# Minibinder substitutions against a DUF1330 domain-containing protein

Target, DUF1330 domain-containing protein: MSAYVVFTRESTSDAEQMAQYAEKAPLAREGRDLTPLAFYGKFEVLEGSDIEGAVILRFPDMAAAREWYNSPEYQDALQHRLKGANYRVFIIEGLKETV

Starting binder: DKNEEKKENIEQLEQYNEYQIEYLLELMEEALKKMKDPEERKKVIKFFEKVIRNVHRDFEKELRRLR

Folding the sequences together gives this model.
Amino acid sequence: MSAYVVFTRESTSDAEQMAQYAEKAPLAREGRDLTPLAFYGKFEVLEGSDIEGAVILRFPDMAAAREWYNSPEYQDALQHRLKGANYRVFIIEGLKETV
Amino acid sequence: DKNEEKKENIEQLEQYNEYQIEYLLELMEEALKKMKDPEERKKVIKFFEKVIRNVHRDFEKELRRLR
Repeated sequence: MSAYVVFTRESTSDAEQMAQYAEKAPLAREGRDLTPLAFYGKFEVLEGSDIEGAVILRFPDMAAAREWYNSPEYQDALQHRLKGANYRVFIIEGLKETV
Repeated sequence: DKNEEKKENIEQLEQYNEYQIEYLLELMEEALKKMKDPEERKKVIKFFEKVIRNVHRDFEKELRRLR
């Protein structure tokens, strides 16, 4: 079953840190089966607090998502994101794929 | 159909890159709004130019992989 990592960016506090995250985060994708399904596209908040944007990444399974998140490459990039913005980030298991 | 899947993947990568560049430009403008010192402004512009070049290079690498 596919797994999805969902990000919502709640606020940005340090533009240079977020730029460094943007530069480094792609390095963690090399050699991994990771598919961006949404990447800061147009959005509309229907309920709840405002956000700045959202990302949805698909992985082959929960283990692959965890391995990517915990990889040295992603953890290095992550330090910039943690300093530069406030996000909510979680992994969710998808439904069984029928075809 | 692998050819149709490749075409869709390329279009998705192009859209991903467009949003990423747009965000970087917004970040640069936000950083510059609070700066008056010409030398600090030059450093910020140079920093973002470097980041955008690196992002573009990574985009080009991925395009070659998909083609």

All structures and binding outcomes here were computed, and none was measured.

## The binder's first helix and the target's F39 patch

The first design combined Y19->F and L27->V on the binder's first helix. Y19 had rested against target F39, Y40 and G41, and L27 against target A15 and M18. It was a poorer predicted binder than the start. It could not be placed reliably, leaving the cause unclear.

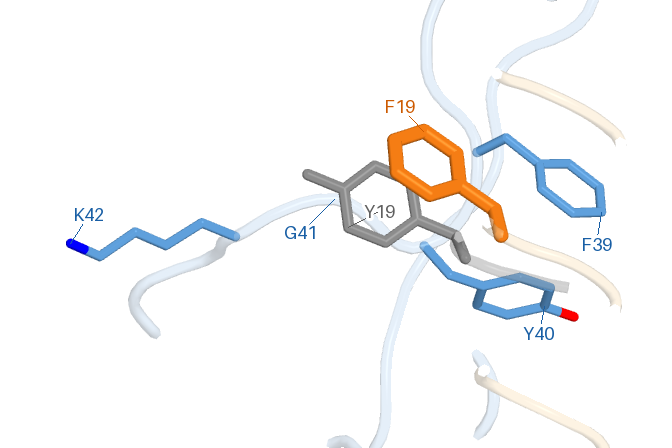
Y19->F beside target F39, Y40 and G41, with the old side chain gray, the new one orange and target residues blue. Dashes in these pictures mark polar contacts in a single prediction; the text counts only contacts that most of the models share.

Next came Y16->F and N54->Y. Y16 had touched target F39 and hydrogen-bonded to target R29, while N54, on the second helix, bonded to target E23. The calculation disfavored the pair. Both hydrogen-bonding groups were altered, but no dependable model showed which mattered.

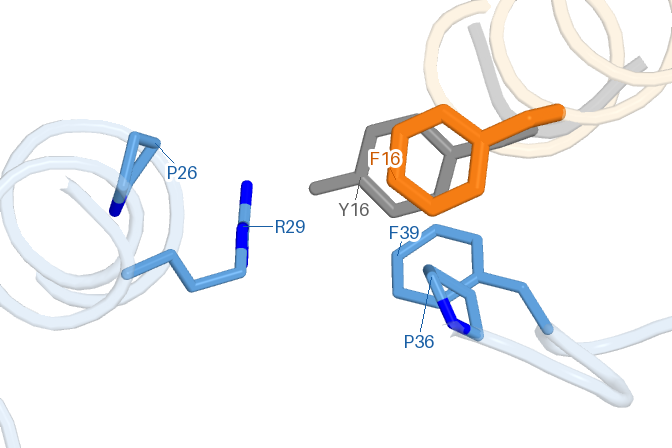
Y16->F near target R29, P36 and F39.

L24->K and D58->H replaced a leucine lying against target A19 and an aspartate grazing target E23. This design underperformed in silico. Its placement was uncertain, though a charged lysine plausibly suited the alanine's methyl group poorly.

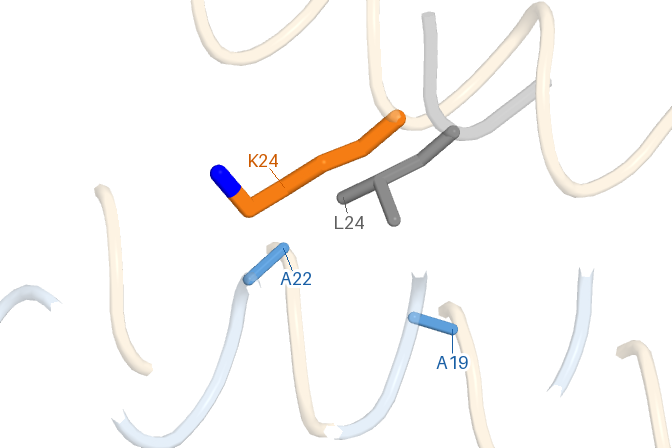
L24->K near target A19 and A22.

Y19->R was then paired with Q20->H. Y19 had covered target F39 through G41, and Q20 had touched target F39 and bonded to the backbone of target A22. The result was a better predicted binder and became the current lead. R19 touched only target F39, while H20 kept the backbone bond and added contact with target A22 and P26. The imidazole may have fitted this nonpolar surface better, although neither substitution was tested alone.

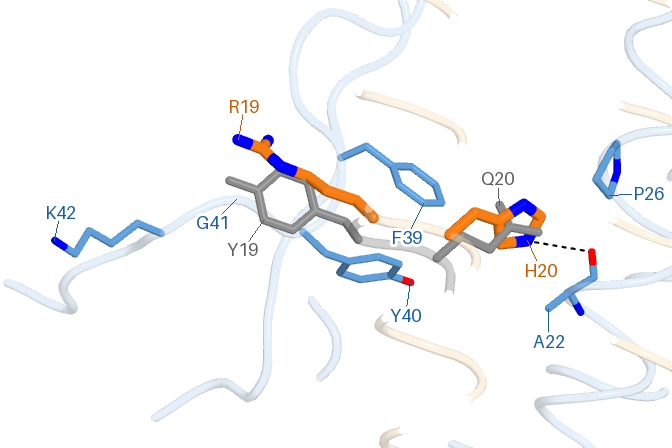
Q20->H and Y19->R with target A22, P26, F39 and Y40.

## Around target R9 and A15

Y23->F and F48->L changed a tyrosine that touched target Y40 and hydrogen-bonded to the target's strand residue R9, and a ring lying over target A15 and A19. The pair was predicted to destabilize the complex relative to the current lead. F23 stayed in contact but could not form the bond, and L48 only brushed target A19. Either loss could have been responsible.

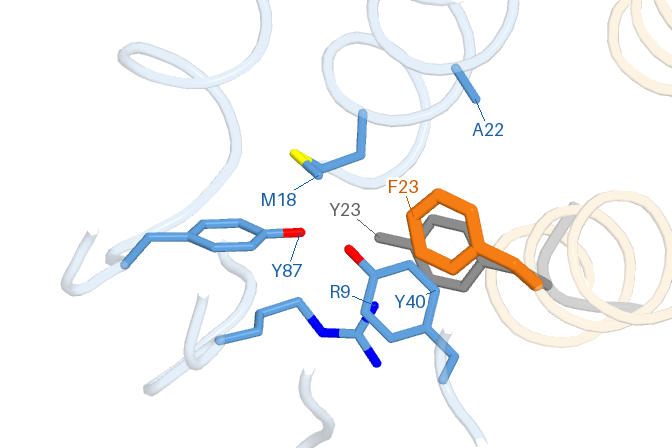
Y23->F near target R9, A22 and Y40.

Another design joined L27->F, at the contact with target A15 and M18, to N54->Y, at the hydrogen bond to target E23. It was disfavored by the calculation. F27 reached target R9 and T12, and new salt bridges appeared elsewhere, but binder positions 20, 23 and 54 all lost hydrogen bonds. The larger rings may have shifted the binder.

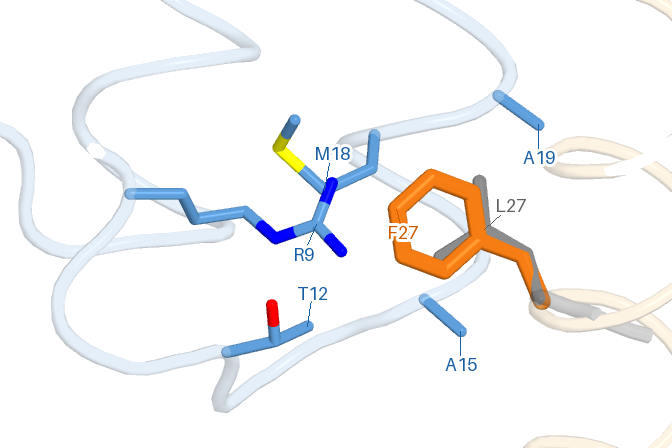
L27->F among target R9, T12, A15 and M18.

Y23->E revisited the partner of target R9, together with E30->M at a binder position lacking any steady contact. This design outperformed the current lead in silico and replaced it. Binder E23 formed a salt bridge with target R9 while still touching target Y40, and M30 met target T12. Charge pairing and added nonpolar contact could both have helped.

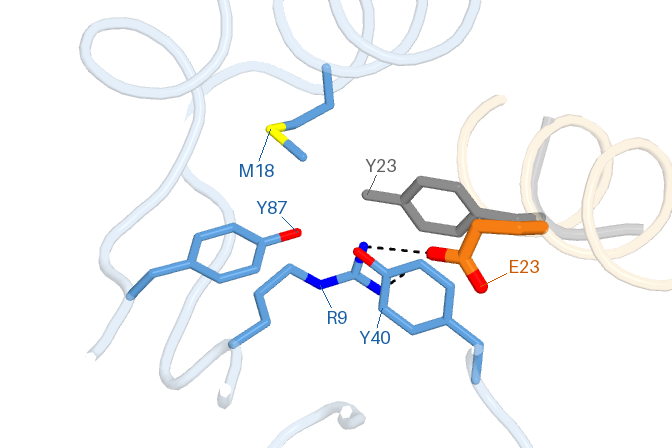
Y23->E with target R9 and Y40.

F47->I and F48->Y altered the two rings facing the target helix, F47 at target E16, A19 and Q20, and F48 at target A15, E16 and A19. The combination was predicted to be neutral and was not kept. I47 retained only target E16, whereas Y48 hydrogen-bonded to the backbone of target A15. Gains and losses perhaps cancelled.

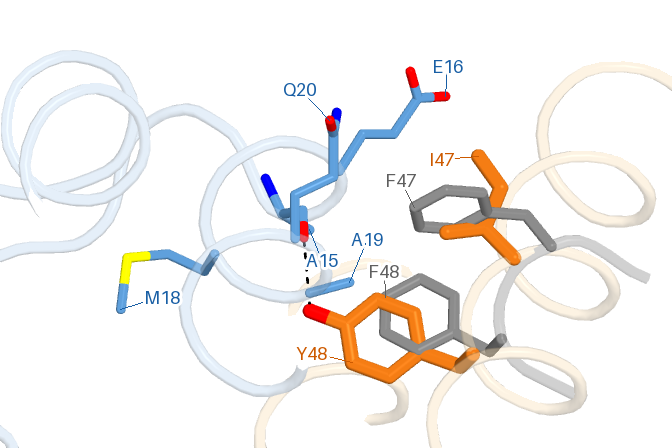
F48->Y and F47->I along target A15, E16, A19 and Q20.

## Target F39 and the alanine-rich helix

In the current lead, binder R19 bonded to the backbone of target F39, and V51 sat against target A19 and E23. Substituting R19->K and V51->L gave a much poorer predicted binder. K19 touched target F39 and G41 without that bond. L51 kept its partners, but binder F47 and F48 lost contacts, suggesting that leucine displaced its neighbors.

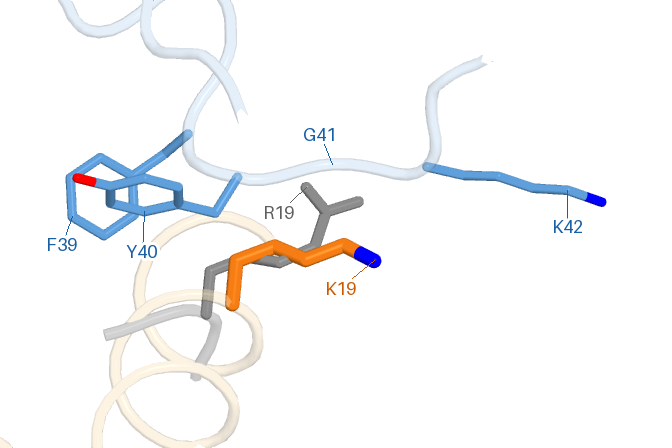
R19->K beside target F39 and G41.

R19->T with V51->L changed the same two contacts and was predicted to be strongly deleterious. T19 hardly reached target F39, and binder H20 lost its hold on target A22. The shared leucine was a reasonable suspect, though both designs also removed the arginine.

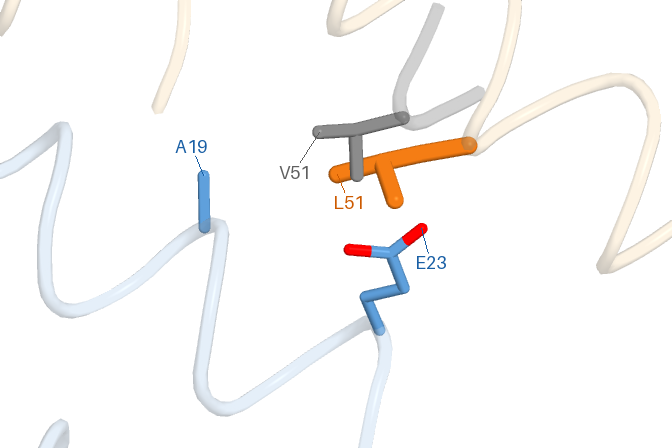
V51->L facing target A19 and E23.

Y16->F, R19->A, E49->Q and R65->K came together. Y16 had lain against target R29, P36 and F39, R19 had supplied the backbone bond, and binder E49 and R65 had no lasting contacts. The calculation favored this design, making it the current lead. F16 kept the same partners, binder A19 touched target F39, and Q49 stayed unengaged. K65 formed a salt bridge with the target's loop residue E30, a possible source of the gain, although binder E62 now sat near that same acid. The arginine's backbone bond was apparently dispensable, which strengthened the suspicion about V51->L.

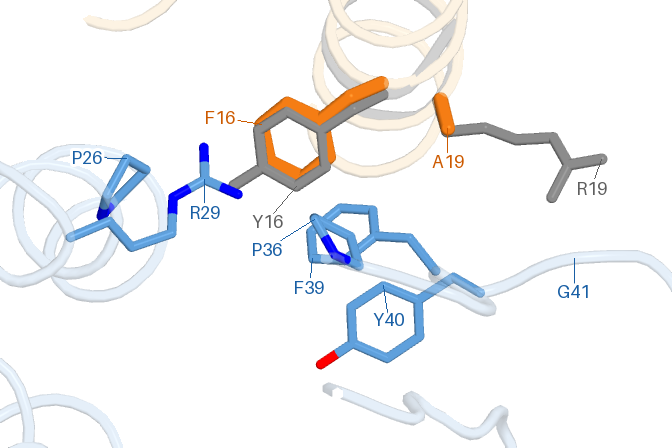
Y16->F and R19->A near target R29, P36 and F39.

The next substitutions were L24->M, A31->I, F48->L and E62->D. L24 had contacted target A19, A31 had grazed target A15, F48 had covered target A15, E16 and A19, and E62 had neighbored target E30. The design underperformed badly in silico and yielded no trustworthy placement. F48->L had now appeared in two losing designs, hinting that the ring mattered.

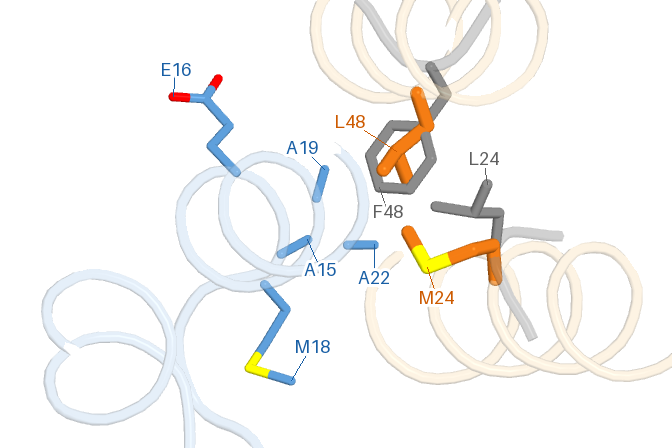
F48->L and L24->M near target A15, E16 and A19.

F16->W and A19->F enlarged two binder residues touching target F39. They came with V55->Y, which had skimmed target E23, and K65->E, at the bridge to target E30. The set was predicted to destabilize the complex greatly. W16 added target L34, F19 added target Y40 and G41, and Y55 reached target P26, but the bridge disappeared. Its loss or strain from the extra bulk may have outweighed these contacts.

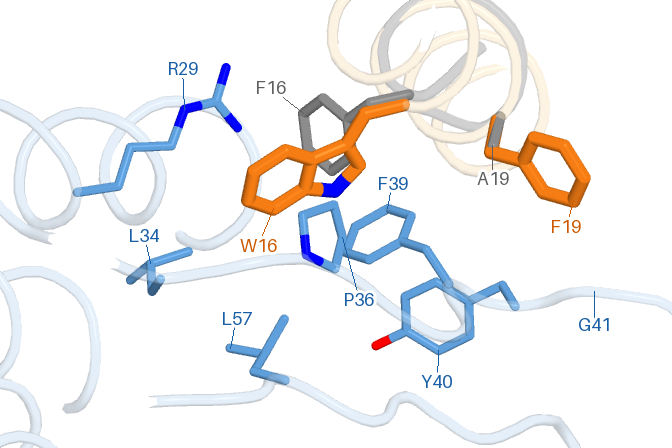
F16->W and A19->F with target L34, P36, F39 and Y40.

## The interface rim and target R9 and E30

E26->S and K50->R changed two binder residues with no persistent target contact. The calculation was indifferent, and the current lead stayed. Neither new side chain engaged the target, which probably explained the result.

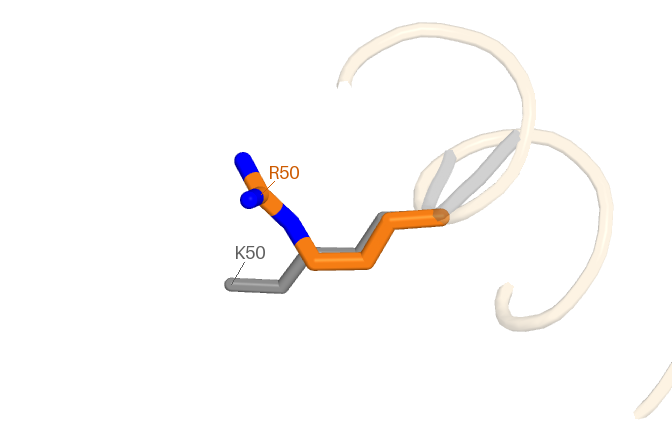
K50->R, with no target residue close enough to be drawn.

H20->Y, E23->V, L27->W and F47->L replaced, respectively, the binder's contacts with target A22 and P26, with R9, with A15 and M18, and with E16, A19 and Q20. The predicted effect was neutral, so none was carried forward. Y20 preserved the backbone bond to target A22. The bridges to target R9 and E30 vanished, but W27 lay against target R9 and binder K50 paired with target E23, possibly compensating.

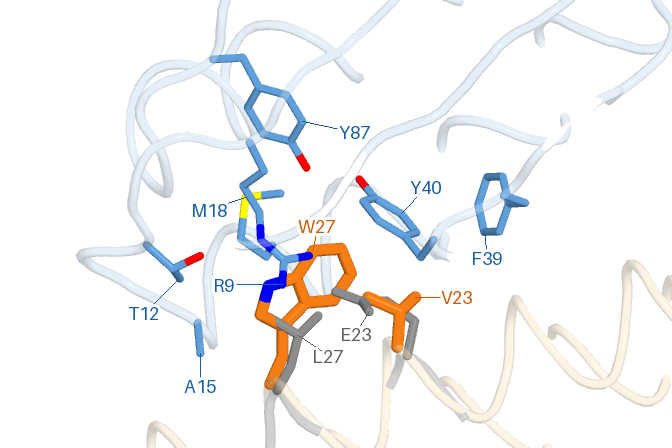
L27->W and E23->V near target R9, A15, M18 and Y40.

F16->Y, A31->L, F47->I and K65->E changed residues facing, respectively, target F39, the edge of A15, the E16 to Q20 stretch, and E30. This design was heavily disfavored by the calculation. Y16 kept its partners, but E65 lost the salt bridge, I47 only brushed target E16, and binder F48 left target A15 and E16. Since Y16 and I47 had been tolerated earlier, charge reversal at 65 or crowding by L31 seemed likelier causes.

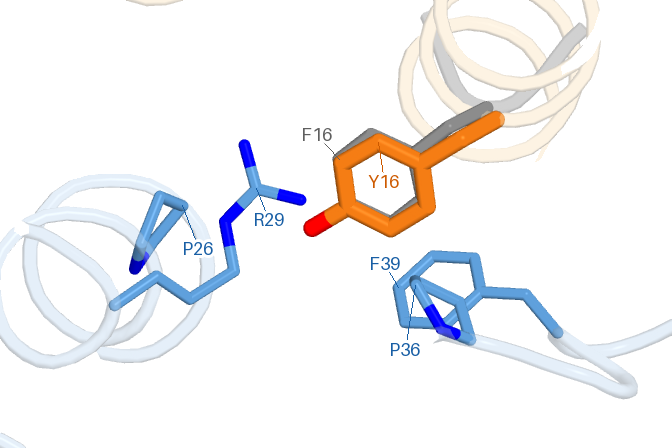
F16->Y beside target R29, P36 and F39.

## The whole interface

The best design was the one that introduced K65, a far better predicted binder than the start, with a confidently modelled interface. It carried Y16->F, Y19->A, Q20->H, Y23->E, E30->M, E49->Q and R65->K.

Final binder: DKNEEKKENIEQLEQFNEAHIEELLELMEMALKKMKDPEERKKVIKFFQKVIRNVHRDFEKELRKLR

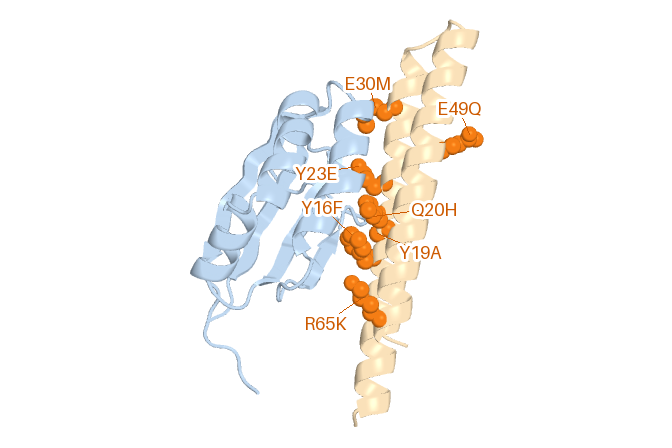
The final complex, with the target pale blue, the binder pale orange and side chains differing from the start as orange spheres.

Substitutions were always grouped, so individual preferences remain inferences. Around target F39, the predictions favor an aromatic residue at binder position 16, need no more than alanine at 19, and suit a ring at 20 that can bond to the backbone of target A22. Along the target helix they favor L24, L27, V51 and an aromatic residue at 48, with more freedom at 47. At the edges they favor methionine at 30, N54 facing target E23, an acid at 23 opposite target R9 and lysine at 65 opposite target E30, although one design lost both salt bridges without a net predicted cost.

The substitutions to avoid are those recurring only in poorer predicted binders: F48->L, V51->L, N54->Y, K65->E, phenylalanine at 19, larger residues at 31 and replacements of L24.